Minibinder mutations against Nitrosopumilus ureiphilus phosphopantetheine adenylyltransferase

Target sequence: MSKFSLVAMGGTFDIIHKGHLTLLSNAFDISDKVIIGLTSDELAEKKGKLPLHKYEKRLENLTTILLKKYPSNSFQISKLNNDFGPAVLEKKVQALVVSDETSNQGNILNKLRAEKNLPPVQIITVPMFLAKDGKRISTTRIKNSEIDIEGNSLSIDK

Starting 65-residue binder: EDLAPAFEFERVDDASLFLYVNADPKVYRVGVLFPDGDLYAFPPADNPADVDDAFEELIRFARAR

Backbone model:
Amino acid sequence: MSKFSLVAMGGTFDIIHKGHLTLLSNAFDISDKVIIGLTSDELAEKKGKLPLHKYEKRLENLTTILLKKYPSNSFQISKLNNDFGPAVLEKKVQALVVSDETSNQGNILNKLRAEKNLPPVQIITVPMFLAKDGKRISTTRIKNSEIDIEGNSLSIDK
Amino acid sequence: EDLAPAFEFERVDDASLFLYVNADPKVYRVGVLFPDGDLYAFPPADNPADVDDAFEELIRFARAR
């Protein structure tokens, strides 16, 4: 039973891992439609991220996962050139799904929405899915061969 | 091993329409990729007879943008 008609979330989704899937599953479980802001290559660079995949590949990979895993939901992927794109400033957006690391983004969004005379969104904070070693799953750790995309430790002496 | 999605099934102006057929559950998804990088996936259809209507709606959506 969907709690919302429209929720938003965002990210770079370079190497999609269990932490991303946890956020996505929570968003799709609570809403009929999800808007996913996908960072442009330019925005990712400005934020100091160095994604392995260009926007088009990240879009293709994300779309394939969403079509397969969430066959009952509609969705929109919107390219982000700024921290908050026009999609998350629509009146119809009811909630923003964030992680523990990004929960302050909801407060910033609600200040911006108030400036534009828009109702605030509900901030839904999803607890981080932790790797087997009790630490966060991150793209950096996967790139460094510390963990796999499921959060399992790799057999590497350090 | 699911079917690879067909991101470019047909063009309407510069937008690329696609059809994705999920195997389990069996549903039909139509969507559109715009040249600015935005992608929309419409609600699924359970019945293949509804796919033509979904594409007609999608074409109108793409032309209106």

The site on this phosphopantetheine adenylyltransferase comprised a strand (S74 to K79), the loop before it (Y70 to N73) and a neighbouring helical face bearing Y55, L59, T63, L67 and K68. The binder's fourth strand, G37 to A41, paired with the target strand, while binder F7, Y20, R29 and L39 lay against the helix. All structures and outcomes here are model predictions, untested by experiment. Each round mutated the parent sequence, meaning the best design up to that point, and was compared with it.

Round 1 tested E10G, and predicted affinity fell sharply. Neither residue at this first-strand position made steady contact with the target. Binder A41 gained a hydrogen bond to target S74, while binder L39 lost touch with target L59. Glycine is a poor strand former and may have loosened the binder's sheet.

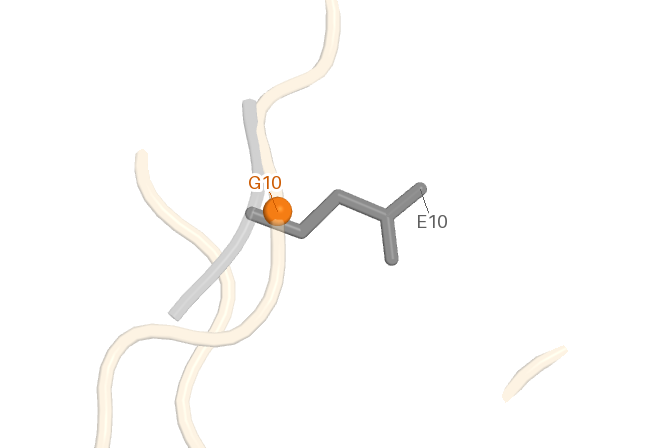
E10G, with no target residue near enough to draw; close-ups show old side chains in gray, new ones in orange and target residues in blue. Only one of the repeated predictions is pictured each time, with dashes for its possible hydrogen bonds; some don't hold up in repeat predictions, and the text doesn't count them.

In round 2, D2Q+F18M+A41L strongly disfavored binding in the model, which found no reliable pose. Binder D2 and F18 had only grazed target K68 and L67, respectively. A41 had paired with the backbone of target F75 and rested against that residue, so leucine may have crowded the strand pairing, although its effect was not isolated.

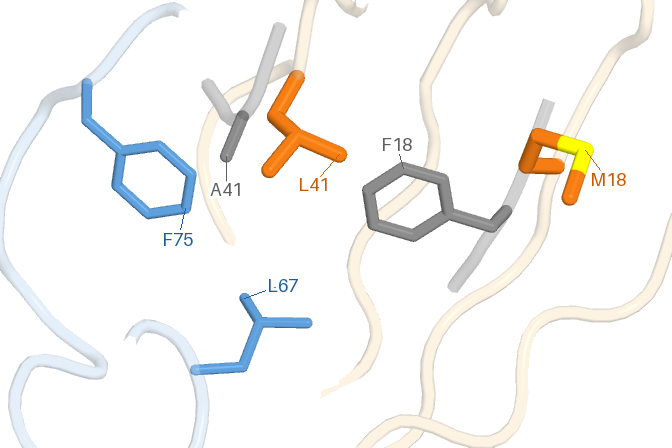
A41L and F18M with target L67 and F75.

Round 3's P25Y+R29M+L39E was predicted to make binding much weaker, and the complex could not be modelled with confidence. Binder P25 had lain against target P71, and R29 had hydrogen-bonded to the backbone of target Y70 and N73, which a methionine side chain cannot do. L39E put a charge where leucine had met target L59 and T63. Any of these could have contributed.

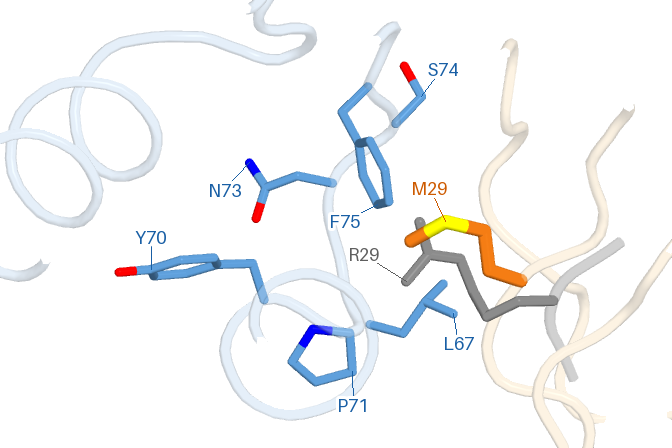
R29M, laid onto the parent's pose, with target L67, Y70, P71 and N73 to F75.

For round 4's P5F+R29I+F42Y, computed binding strength was far below the parent's, with no dependable pose. Binder P5 had made no steady contact, and F42 had only brushed target S74. The likeliest cost was at R29 in the third strand, where isoleucine could neither reach as far as arginine nor donate its hydrogen bonds.

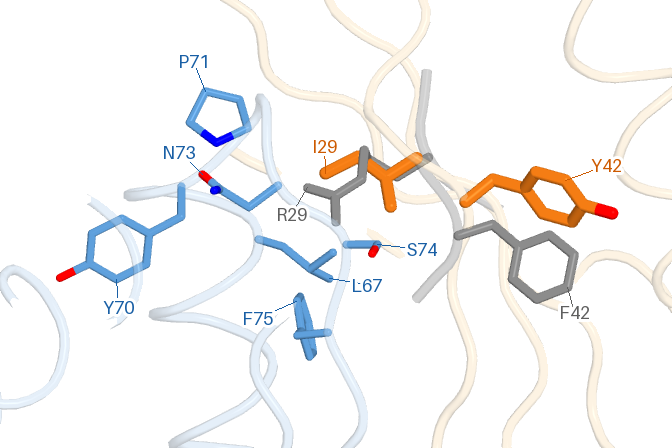
R29I and F42Y, laid onto the parent's pose, with target L67, Y70, P71 and N73 to F75.

After L39T in round 5, predicted affinity was much lower and the binder's placement uncertain. The leucine had paired its backbone with target I77 and extended its side chain to target L59 and T63. Threonine suits strands but is shorter and more polar, so this single mutation suggested that the pairing needed hydrophobic packing beside it.

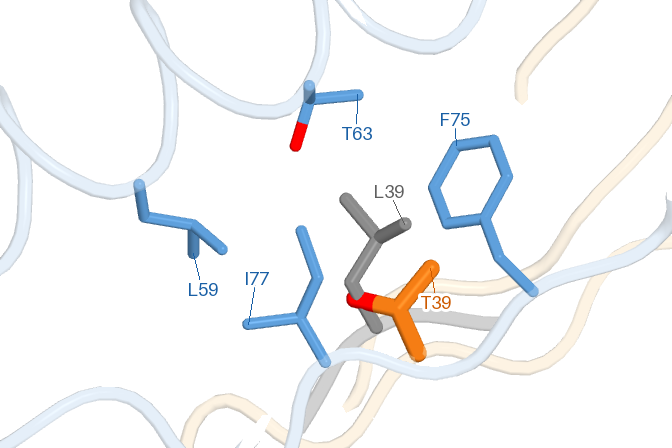
L39T, laid onto the parent's pose, with target L59, T63, F75 and I77.

Round 6 tested D46Y, which raised predicted affinity. The position lay in the loop after the binder's fourth strand, and neither aspartate nor tyrosine touched the target steadily, so the contacts did not explain the gain. D46Y was carried into the parent sequence.

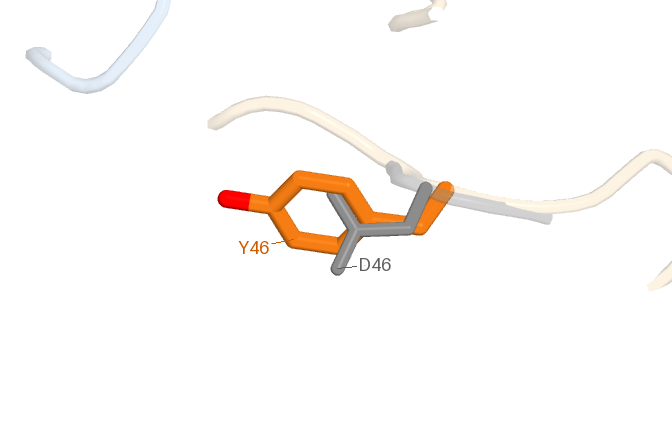
D46Y, with no target residue near enough to draw.

In round 7, F7L+Y20A+D38W heavily disfavored modelled binding and left no credible pose. Binder F7 had covered target T63 and L67, and Y20 had also leaned on L67, so smaller residues probably stripped cover from the helix. Tryptophan also removed the hydrogen bond from binder D38 to the backbone of target K79.

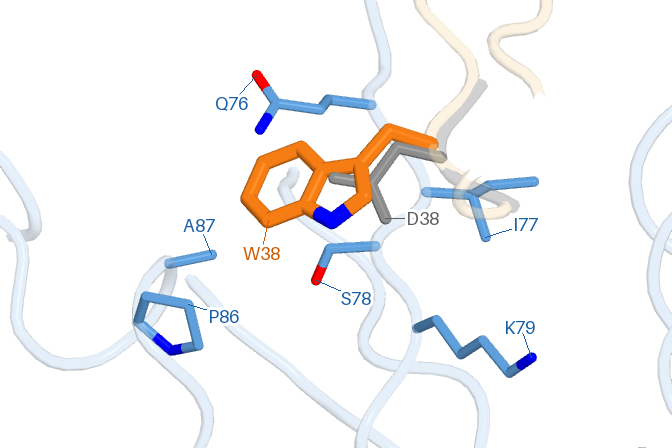
D38W with target Q76 to K79, P86 and A87.

By prediction, round 8's E1M+D38L+A41V made binding much weaker. M1 lost the binder tip's glancing contact with target K68. L38 lay against target Q76 and S78 but could not keep the hydrogen bond to K79. V41 stayed paired with target F75 and added contacts with L67 and S74. The added packing may not have offset the lost polar bond, though the mutations were not separated.

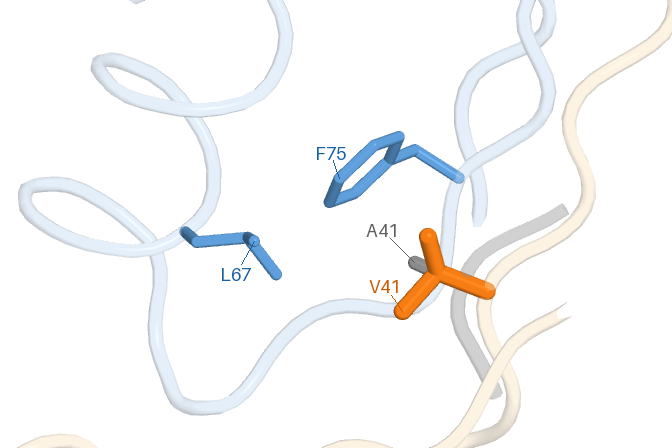
A41V with target L67 and F75.

With P44A in round 9, computed binding strength was lower than the parent's. This loop proline had rested on target S72, whereas alanine, which has a free backbone NH, lay against target P71 and hydrogen-bonded to its backbone. Binder R29 gained bonds to the backbone of target L66 and L67 but lost one to P71. Binder P25 also left target P71, and L39 left target I77. The rearrangement apparently cost more than it returned.

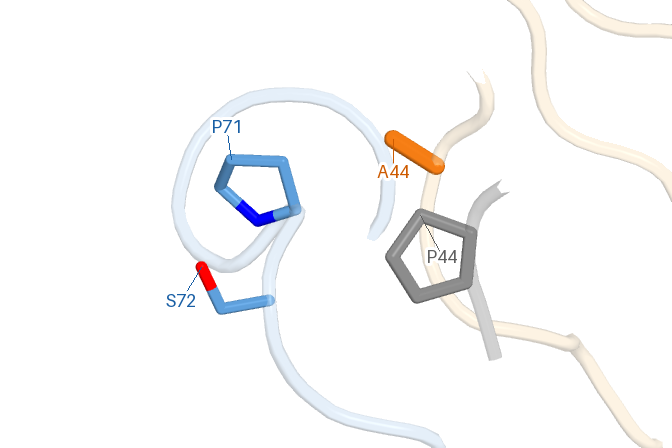
P44A with target P71 and S72.

After E1S+Y40F+P43Y+F55I in round 10, predicted affinity was higher. Where binder P43 had touched target S74, tyrosine also reached N73 and D32, hydrogen-bonding to the D32 backbone. F40 stayed against target Q76 without the former hydrogen bond, while binder S1 and the helix residue I55 made no steady contact. Binder R29 gained packing against target P71, and A41 a bond to target S74. No mutation could be credited alone, and all four entered the parent sequence.

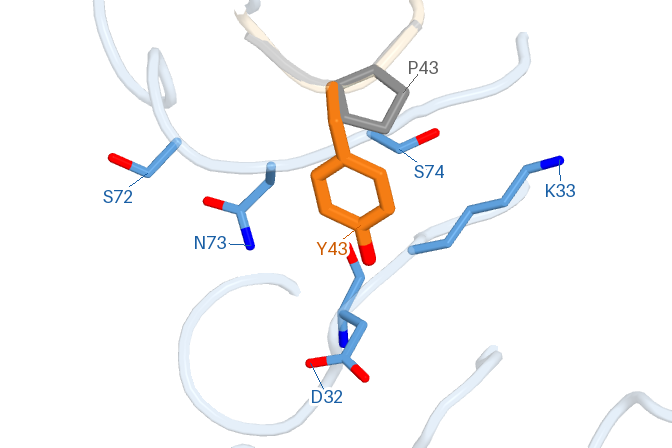
P43Y with target D32, K33 and S72 to S74.

In round 11, L3H+F18Q+N22I strongly disfavored predicted binding, and no trustworthy pose emerged. Binder L3 had lain against target T63. In the second strand, F18 had skimmed target L67, and N22 had skimmed L67, K68 and P71. Polar replacements for leucine and phenylalanine may have suited this partly hydrophobic face poorly.

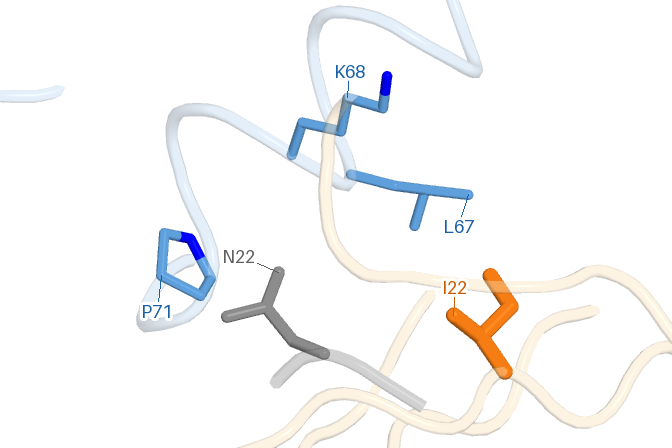
N22I, laid onto the parent's pose, with target L67, K68 and P71.

Round 12's L3M was expected from the model to make binding much weaker. Methionine did not keep leucine's contact with target T63. Binder D2 gained a salt bridge to target K68, but A41 lost its bond to target S74, and Y43 came away from target N73 and S74. This conservative change near the terminus seemed to have shifted the wider interface.

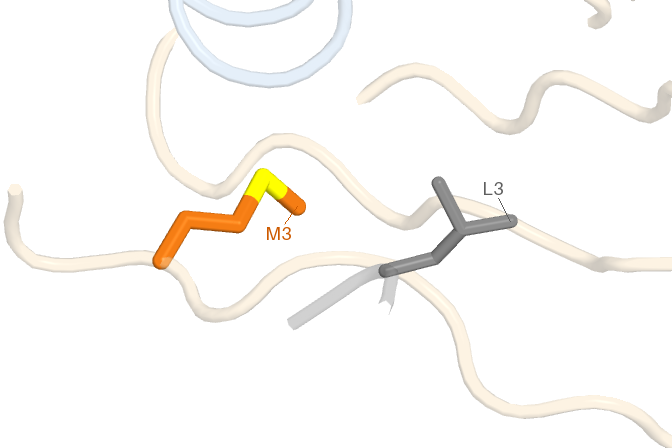
L3M, with the old binder laid onto the new pose and no target residue near enough to draw.

Round 13 tried P44A on the current parent, and computed binding strength was far lower. The proline had still rested on target S72, and with alanine the pose became unreliable. One possibility was that the bulky neighbour, binder Y43, depended on proline to hold the loop in shape.

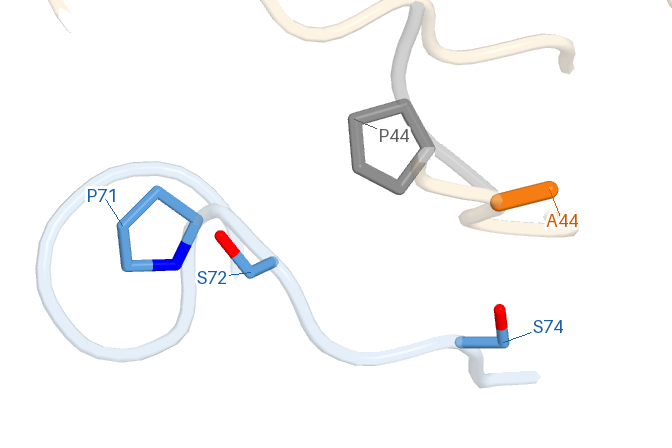
P44A with target P71, S72 and S74.

After D2E in round 14, predicted affinity was much lower. Neither acid held a steady contact from the binder's N-terminal loop, and the only loss was between binder Y43 and target N73. The contacts did little to explain so large a drop.

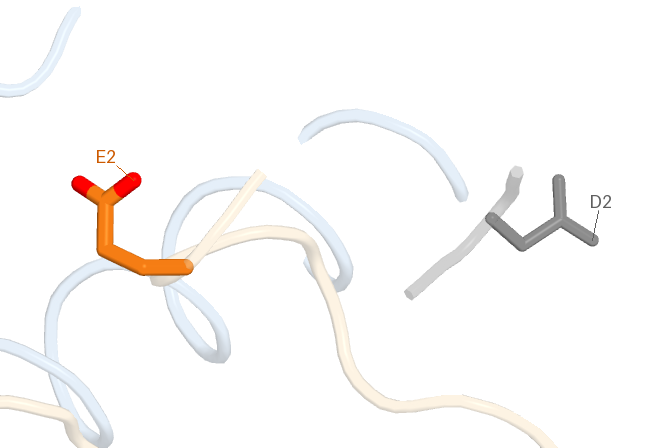
D2E, with the old binder laid onto the new pose and no target residue near enough to draw.

Round 15 tested P5Y+Y43P+P44A, which raised predicted affinity. Binder Y5, like the proline before it, made no steady contact. The restored P43 gave up target D32 but kept N73 and S74, and A44 moved from target S72 to P71, bonding to its backbone. Binder R29 exchanged its bond to target P71 for bonds to L66 and L67, while P25 left target P71 and A41 lost its bond to target S74.

Much of this resembled round 9, where P44A had also sat beside P43 yet lowered predicted affinity. The difference therefore seemed to depend on P5Y, the changes retained from round 10, or both. All three mutations were carried forward.

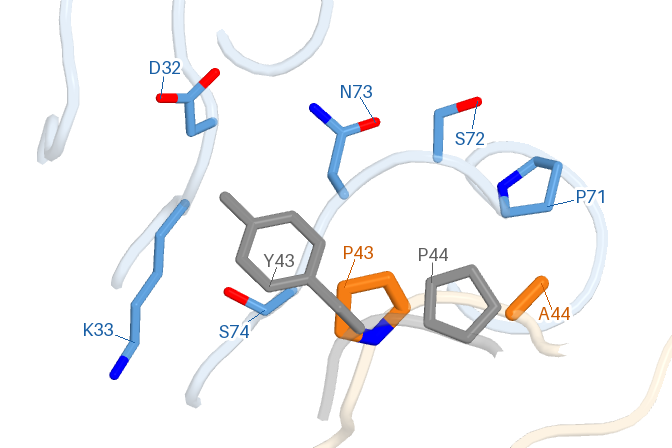
Y43P and P44A with target D32, K33 and P71 to S74.

In round 16, Y20N+G37D+A44E strongly disfavored modelled binding, leaving the pose unresolved. Asparagine removed the ring that binder Y20 had laid on target L67. Charged side chains also appeared at G37, whose backbone had bonded to target Y55, and at A44, next to target P71. Either close approach may have lacked room for an acid.

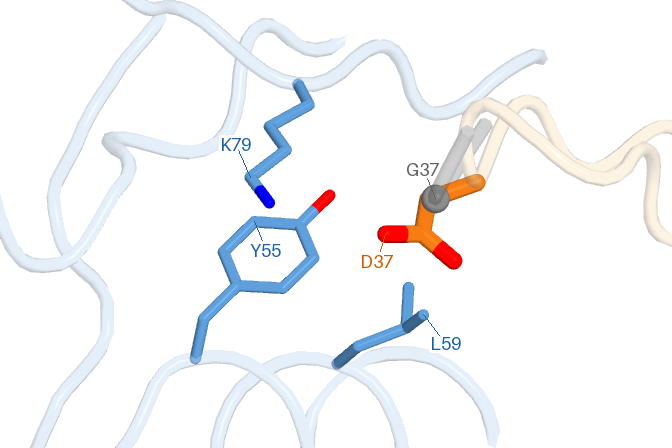
G37D with target Y55, L59 and K79.

On prediction, round 17's S1D+A4I+A45I made binding weaker. None of the original residues had held a steady contact, and loop residues D1 and I45 made none either. I4, in the first strand, reached target K68, but binder F18 came off target L67. Trading a hydrophobic contact for one with a flexible lysine may have been unfavorable.

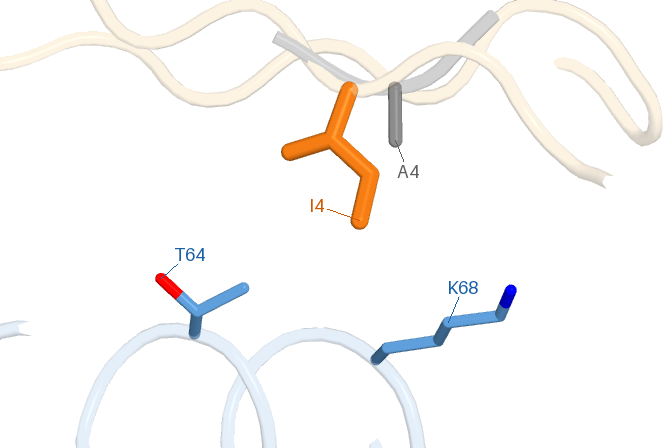
A4I with target T64 and K68.

For round 18's R29E+D38E+L39F, computed binding strength was far below the parent's, with no convincing pose. Glutamate could not donate the hydrogen bonds that binder R29 had made to the backbone of target L66, L67, Y70 and N73. E38 lengthened the side chain that had bonded to target K79, and F39 put a rigid ring where leucine had fitted against target L59, T63 and F75. The charge reversal was a plausible cause, but was not tested alone.

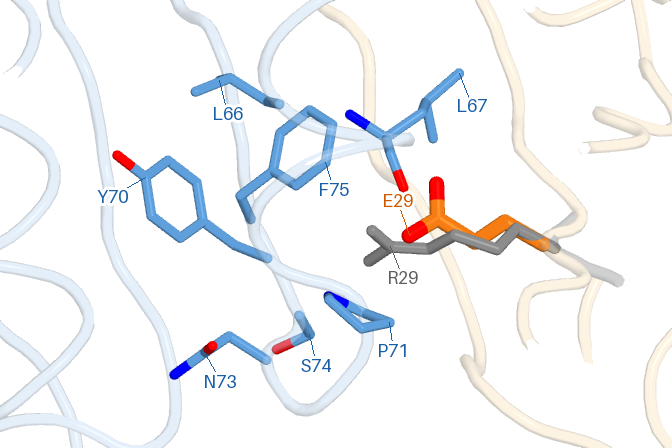
R29E, laid onto the parent's pose, with target L66, L67, Y70, P71 and N73 to F75.

After G37L+L39E+Y46I in round 19, predicted affinity was much lower and the binder could not be placed reliably. Leucine added bulk where binder G37 had approached target Y55, and glutamate again put a charge into the largely hydrophobic site of L39. Y46 had only grazed target P71. The fourth-strand mutations were the more obvious suspects.

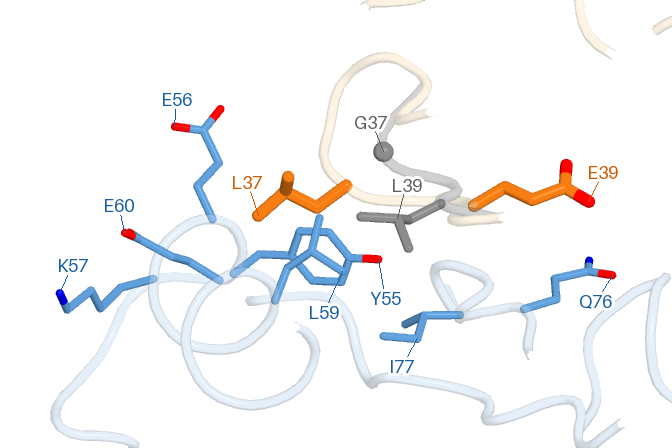
L39E and G37L, laid onto the parent's pose, with target Y55 to K57, L59, E60, Q76 and I77.

The best design came from round 15 and differed from the start by E1S+P5Y+Y40F+P44A+D46Y+F55I. Its predicted binding was far better than the starting binder's, and its interface, which included a salt bridge from binder D2 to target K68, was modelled confidently.

Final sequence: SDLAYAFEFERVDDASLFLYVNADPKVYRVGVLFPDGDLFAFPAAYNPADVDDAIEELIRFARAR

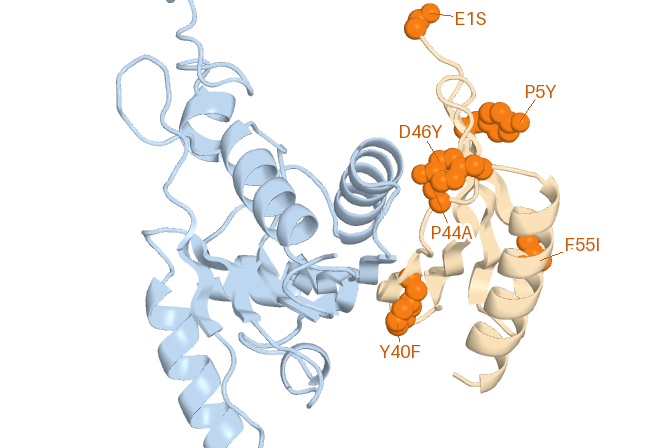
The final complex, with the target in pale blue, the binder in pale orange and side chains that differ from the start as orange spheres.

Overall, the predictions favored a binder strand that paired with the target's own, through L39 with target I77 and A41 with target F75. Leucine at 39, against target L59, T63 and F75, had the most direct support, since threonine alone was very costly. The predictions also favored keeping arginine at 29 to hydrogen-bond to the backbone where the target helix ended, glycine at 37 near target Y55, aspartate at 38 for the target K79 backbone, and a small residue at 41. Aromatic side chains at 18 and 20 covered target L67, and one at 40 met target Q76 without needing a hydroxyl. Most of these preferences came from combined mutations and were less certain.

The predictions argued against charge at 39, loss of the hydrogen-bond donor at 29, bulk at 37 or 41, and smaller or polar replacements for the aromatics facing the helix. Alanine at 44 was favored only together with other mutations. Positions at or beyond the edge of the interface were not free to vary either, as D2E, L3M and E10G each sharply lowered predicted affinity, while D46Y raised it.